Researcher: Which surface of the target does this binder cover? The target is a DnaJ domain-containing protein from an unclassified Wolbachia, and the design is a 77-residue minibinder.

Target: MGQHFKLTGQEFCDNADLFNVLEIEAKQVIGKDHQELSSVLKKQYRKLILVHHPDKGGNEERFKNLDKAYKELNAYIEPLKSGDPCVKISVDDESDGHLTAREFHYRKKLFEKLNITEEEVRGRNFAELASILEKKAAR

Starting binder: SMMENIYAGFDILLSRALGPRHADFVESLVEKLRRNPFSSKLIDRLIDELRSYAKKNGVYSERKIMIIRNFLKSFLQ

Predicted complex (target, then binder):
């Protein structure tokens, strides 16, 4: 099954927009295996989120674009672990940490049903959110 | 009702774990929870479906799946 362990130039070009968001050049990623690619992605993501984090006065849209690109590229390269060709997957999950204002408003009707305000869940991670939901649902 | 609250919580957790592009699947699981008697067996079946779907679609997190499972099972009393 597996003969495809390294990112090709075509796979880079197919995702150049996402690599550009993370400020990653072709030479940093073409020909790299999953472990090397994951390391490059993590390094760039950590560097850029420090600059653009909303708590530090950074642009919220830029922060979301960084987060989205990081998650989509990680999903894209995942098949390389097993030697399979990469498959483009759109991932809109914003939850590698904390609930965002946009995420709350997208589900506002559900939160209102549970009598949950944005202030109660703002910035909560997945486990904290689940705990809050459990307590609210039991009432 | 408590059951309506459980359905809402399940929807929120699934949506957050899988992301908005998997909304059709989230809806299908919530509907299965709604349309069947609430039981440990139903929960295990839905969690197996969730795990399989998440793996197939590259959004797999066993930690999040177990948190969702424990959320549902907490209401079995």
């Amino acid at each position: 099954m597996g003969q495809h362990f390294k990112l090709t130039g075509q796979e880079f070009c197919d995702n150049a927009d996402l690599f550009n968001v993370l400020e990653i050049e072709a030479k940093q990623v073409i020909g790299k295996d999953h472990q090397e690619l994951s390391s490059v992605l993590k390094k760039q993501y950590r560097k850029l989120i420090l600059v653009h984090h909303p708590d530090k006065g950074g642009n919220e849209e830029r922060f979301k674009n960084l987060d989205k690109a990081y998650k989509e590229l990680n999903a894209y390269i995942e098949p390389l672990k097993s030697g399979d060709p990469c498959v483009k997957i759109s991932v809109d999950d914003e939850s590698d940490g904390h609930l965002t204002a946009r995420e709350f408003h997208y589900r506002k009707k559900l939160f209102e049903k549970l009598n949950i305000t944005e202030e109660e869940v703002r910035g909560r991670n997945f486990a904290e959110l689940a705990s809050i939901l459990e307590k609210k649902a039991a009432r | 009702s408590m059951m309506e609250n459980i359905y809402a919580g399940f929807d929120i957790l699934l949506s957050r774990a899988l992301g908005p592009r998997h909304a059709d699947f989230v809806e299908s699981l919530v509907e299965k929870l709604r349309r069947n008697p609430f039981s440990s067996k139903l929960i295990d079946r839905l969690i197996d479906e969730l795990r399989s779907y998440a793996k197939k679609n590259g959004v797999y997190s066993e930690r999040k799946i177990m948190i969702i499972r424990n959320f549902l099972k907490s209401f079995l009393q």

Modeller: It covers a pair of helices and a nearby loop, where the target's Leu110, Phe111, Phe126 and Leu133 form a nonpolar patch edged by Glu103, Arg107, Lys113 and Glu134. Binder helices 1 and 4 lie against it. Every structure and binding effect we discuss is computed, not measured.

Researcher: What do Asp11Lys and Leu18Pro, both in helix 1, do?

Modeller: Predicted binding is improved, so this becomes the parent, the design that further mutations build on. Lys11 meets target Leu110 as the aspartate does, and position 18 goes from no steady contact to brushing target Asp92. The binder shifts and loses contacts, including Glu4's salt bridge to target Lys113, so the gain is unexplained.

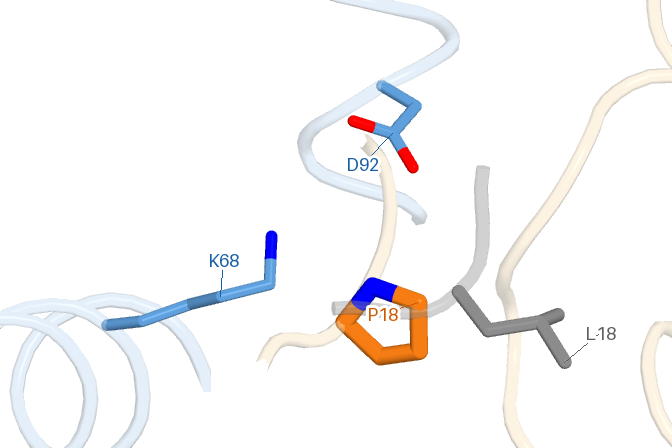
Leu18Pro with target Lys68 and Asp92; close-ups show the old side chain in gray, the new in orange and target residues in blue. These views use one predicted model apiece and draw its polar contacts as dashes; only those that persist from model to model count as bonds in the text.

Researcher: And Ile12Leu, Val59Leu and Phe75Val?

Modeller: That is a poorer predicted binder. Leu12 keeps isoleucine's partners and adds target Arg107, while loop residue Leu59 grazes target Asp93. In helix 4, Val75 loses the ring's contacts with target Glu134, Ala137 and Ala138, a plausible cost.

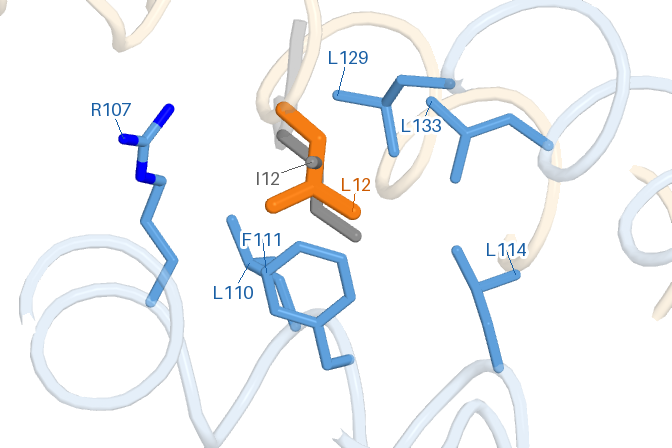
Ile12Leu with target Arg107, Leu110, Phe111 and Leu133.

Researcher: What about Ala8Glu, Gly19Ser and Ser74Ala?

Modeller: The calculation disfavors them. In helix 1, Glu8 keeps target Leu114 and adds a salt bridge to target Lys113. Loop position 19 still lacks a steady partner, and position 74 in helix 4 still meets target Glu134. These contacts don't explain the decline.

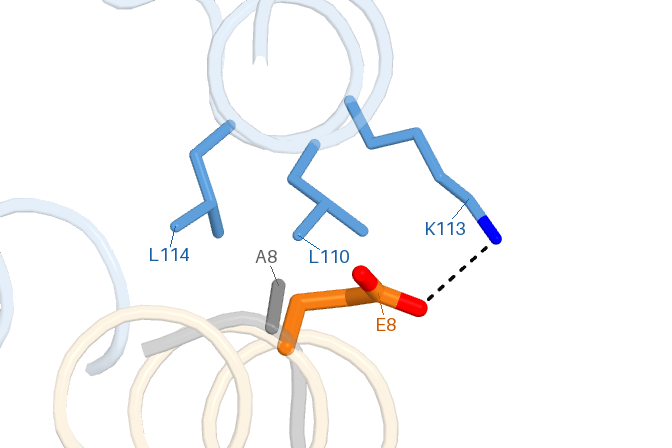
Ala8Glu with target Leu110, Lys113 and Leu114.

Researcher: How do Lys11Phe, Arg16Ser and Phe75Val fare?

Modeller: Predicted binding is greatly reduced, and the binder cannot be placed reliably. In the parent, Arg16 of helix 1 pairs with target Glu103, hydrogen-bonds to the target's Gly97 backbone and lies against its Leu99, Phe126 and Leu129. Short, neutral serine probably cannot substitute, though the Phe75 ring is gone too.

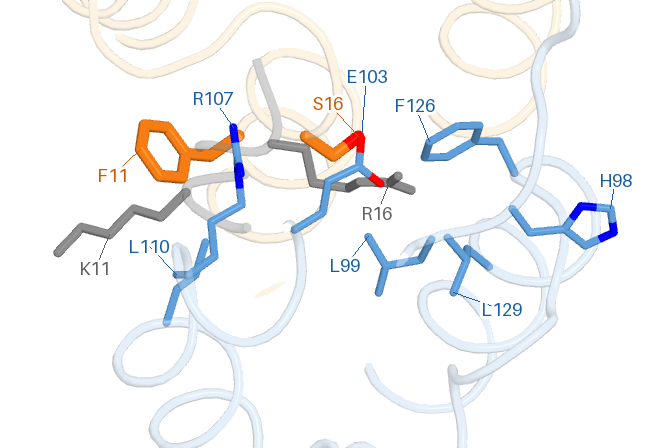
Arg16Ser and Lys11Phe with target Glu103, Leu110 and Phe126.

Researcher: And Lys11Met with Ile12Met?

Modeller: The pair is expected to hurt. Position 11 lets go of target Leu110 as the binder shifts. Met12 keeps isoleucine's nonpolar partners and reaches target Arg107. Isoleucine's stiffer shape may fit better, but neither mutation is isolated.

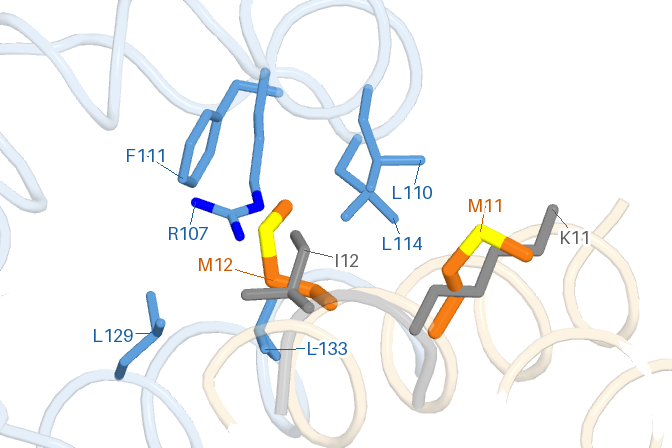
Ile12Met and Lys11Met with target Arg107, Leu110 and Phe111.

Researcher: What comes of Ile12Tyr and Arg16Ile?

Modeller: A far poorer predicted binder. Tyr12 still covers target Leu110, Phe111 and Leu133, but Ile16 retains only target Phe126, giving up the salt bridge and backbone hydrogen bond. That suggests position 16 needs length and positive charge, although tyrosine's bulk may contribute.

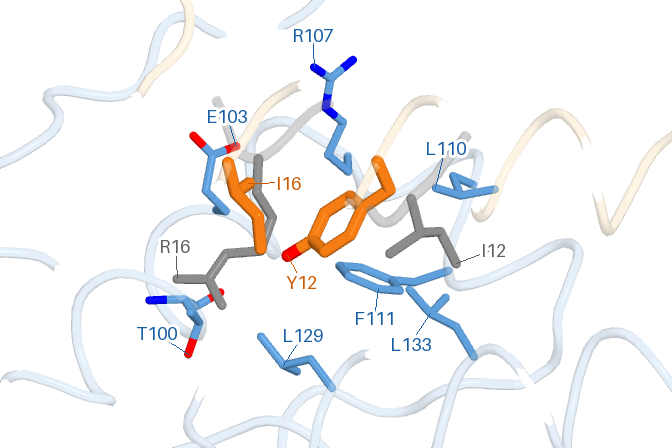
Ile12Tyr and Arg16Ile with target Glu103, Phe111 and Leu133.

Researcher: What about Ile68Trp and Ser74Lys in helix 4?

Modeller: They are strongly disfavored by the calculation. Trp68 rests on target Phe126 as isoleucine does, and Lys74 adds a salt bridge to target Glu134. Tryptophan may be too large here, but the contacts show no clear cause.

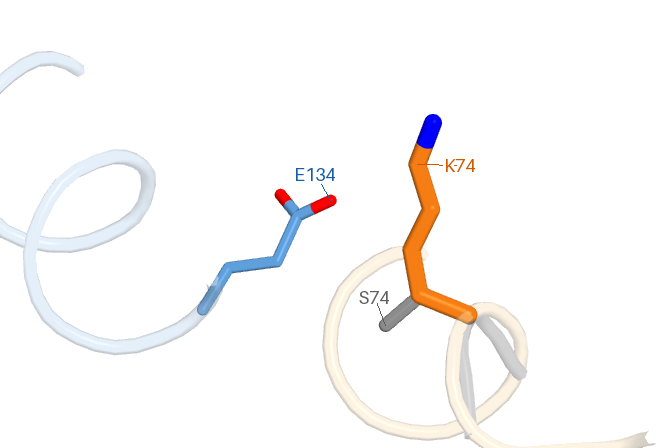
Ser74Lys with target Glu134.

Researcher: And Pro20Leu with Asn57Trp?

Modeller: Predicted binding is essentially unchanged, and the parent stays. The binder shifts, but neither loop position 20 nor position 57 in helix 3 has a steady target contact before or after.

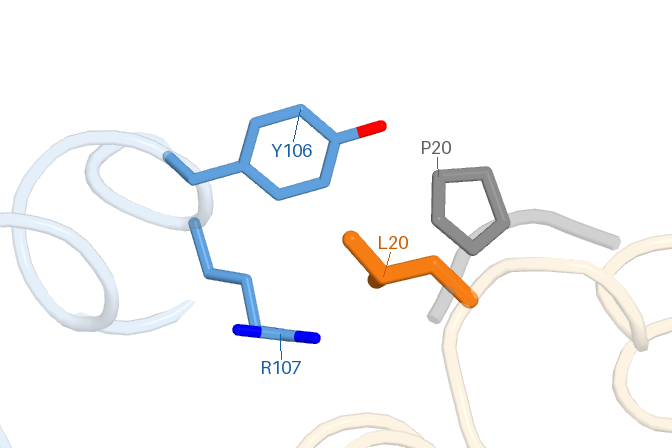
Pro20Leu with target Tyr106 and Arg107.

Researcher: How about Lys11Asp, Arg16Lys and Lys64Arg?

Modeller: This step is superior by the score and gives the new parent. The restored Asp11 forms a salt bridge with target Arg107, where lysine offers a like charge. Lys16 preserves the pairing with target Glu103, and Arg64 in helix 4 stays on target Phe126. Binder Glu4 also regains target Lys113. Better charge matching is a reasonable inference, though the credit belongs to the set.

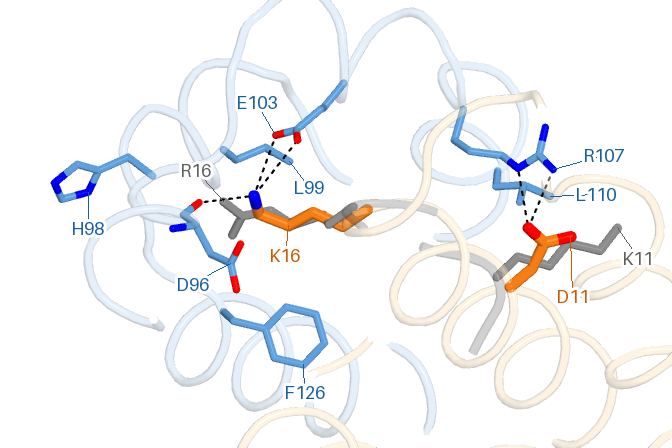
Arg16Lys and Lys11Asp with target Glu103, Arg107 and Phe126.

Researcher: What do Ile6Val, Arg63Lys and Ser74Lys do?

Modeller: They leave predicted binding about level and are not kept. Position 6 in helix 1 still grazes target Ala137. In helix 4, position 63 goes from brushing target Ala127 to pairing with target Glu94, and position 74 trades its hydrogen bond to target Glu134 for a salt bridge. Such bridges may gain little because the charges must shed water.

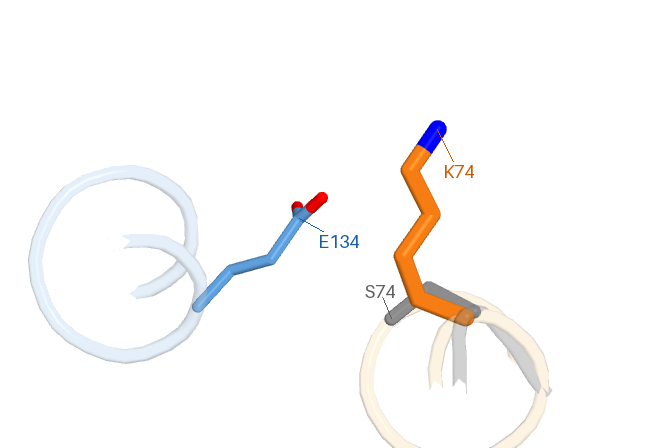
Ser74Lys with target Glu134.

Researcher: And Leu13Arg with Phe71Val?

Modeller: Predicted binding is sharply reduced, with no dependable placement. The parent's Leu13, in helix 1, sits among target Phe126, Leu129, Ala130 and Leu133, while its Phe71, in helix 4, covers target Leu133 and Glu134. Putting a charge into that oily patch while removing a ring probably disrupts the core of the interface.

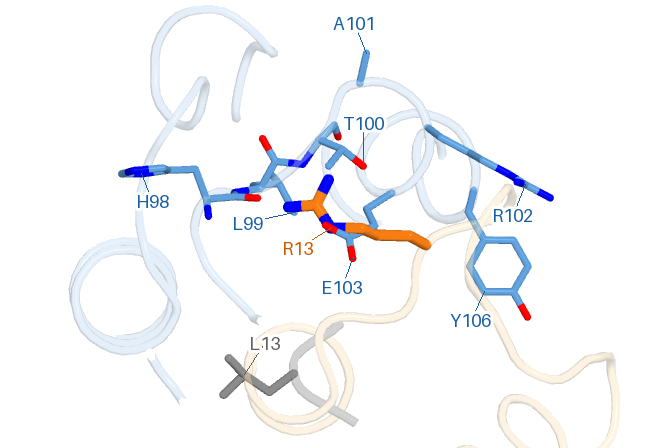
Leu13Arg, laid onto the parent's pose, with target Leu99, Glu103 and Tyr106.

Researcher: What about Asp11Leu and Arg64Glu?

Modeller: The variant is inferior by the score. Leu11 touches target Arg107 without a salt bridge, and Glu64 still meets target Phe126. The shifted binder also loses Glu4's bridge to target Lys113 and Pro20's contact with target Tyr106. Poorer charge matching may be responsible.

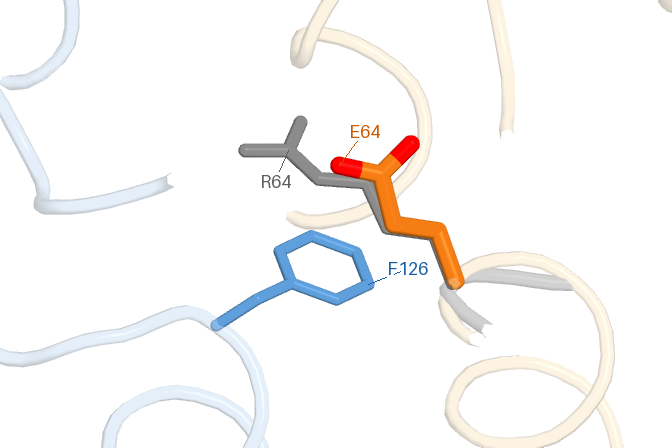
Arg64Glu with target Phe126.

Researcher: How do Ser61Asn, Arg63Lys and Ser74Lys fare?

Modeller: They are expected to hurt badly, and no trustworthy complex emerges. The same lysines are tolerated alongside Ile6Val, which casts suspicion on Ser61Asn or this combination. Binder Ser61 lies in a loop without a steady target partner, so contacts offer no explanation.

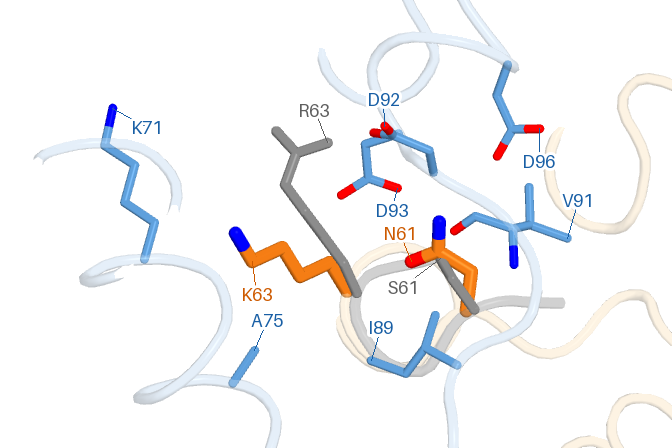
Ser61Asn and Arg63Lys, laid onto the parent's pose, with target Asp92, Asp93 and Asp96.

Researcher: And Pro18Leu with Arg63Lys?

Modeller: The calculation favors this pair, and it carries forward. Position 18 has no steady contact either way, but neighboring Ala17 regains target Phe126. Position 63 moves from grazing target Ala127 to grazing target Asp93 and Asp96, which suit a positive charge. Removing proline might steady helix 1, but proline also arrives in a favored step, so the cause is uncertain.

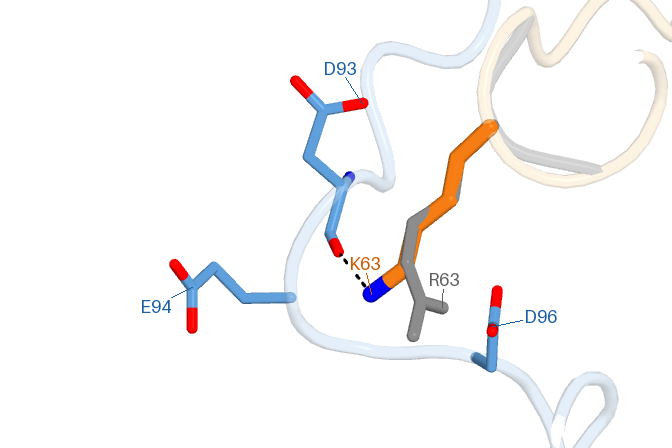
Arg63Lys with target Asp93, Glu94 and Asp96.

Researcher: What about Lys56Gln and Lys63Ala?

Modeller: They roughly tie with the parent by the score, so it stays. Position 56 in helix 3 loses a faint contact with target Val87, and position 63 leaves the target's aspartates. Those touches seem dispensable.

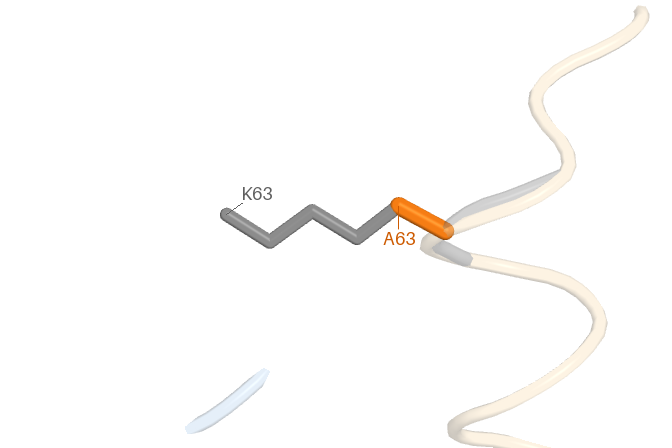
Lys63Ala, with no target residue close enough to be drawn.

Researcher: And Lys63Arg with Phe71Tyr?

Modeller: Predicted binding is about the same, and neither is kept. Arg63 turns a light touch on target Asp93 into a salt bridge. Tyr71 covers target Leu133 and Glu134 as phenylalanine does, suggesting that either ring fits.

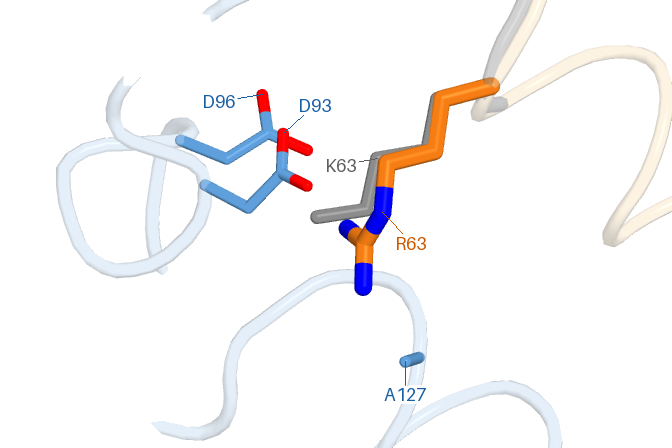
Lys63Arg with target Asp93, Asp96 and Ala127.

Researcher: Which design is best overall?

Modeller: The one from the Pro18Leu and Arg63Lys step, a far better predicted binder than the start, with a confidently modelled interface. Positions 11 and 18 are back to their starting residues, leaving Arg16Lys, Arg63Lys and Lys64Arg as the net changes.

Its sequence: SMMENIYAGFDILLSKALGPRHADFVESLVEKLRRNPFSSKLIDRLIDELRSYAKKNGVYSEKRIMIIRNFLKSFLQ

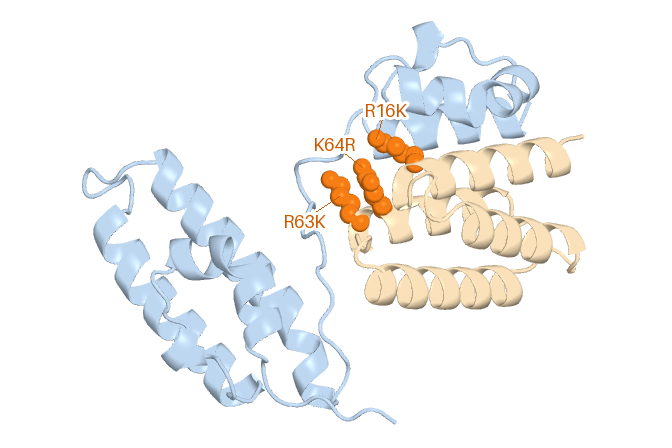
The final complex, with the target pale blue, the binder pale orange and side chains that differ from the start as orange spheres.

Researcher: What does this target want from a binder?

Modeller: Because mutations come in groups, single-position preferences are inferences. The predictions favor a nonpolar core: binder Ile12 and Leu13 against the target's leucines and phenylalanines, Ile68 on target Phe126, and aromatic rings at 71 and 75 along target Leu133 to Ala138.

Around that core, they favor complementary charges: binder Glu4 facing target Lys113, Asp11 facing target Arg107, and a long positive side chain at 16 reaching target Glu103. Binder Arg64 also pairs with target Asp96 in the final model, while position 63 appears tolerant.

They disfavor combinations that shorten and neutralize 16, charge 13, replace Ile12, enlarge 68 or shrink either ring to valine. Extra salt bridges at the rim do not reliably improve predicted binding.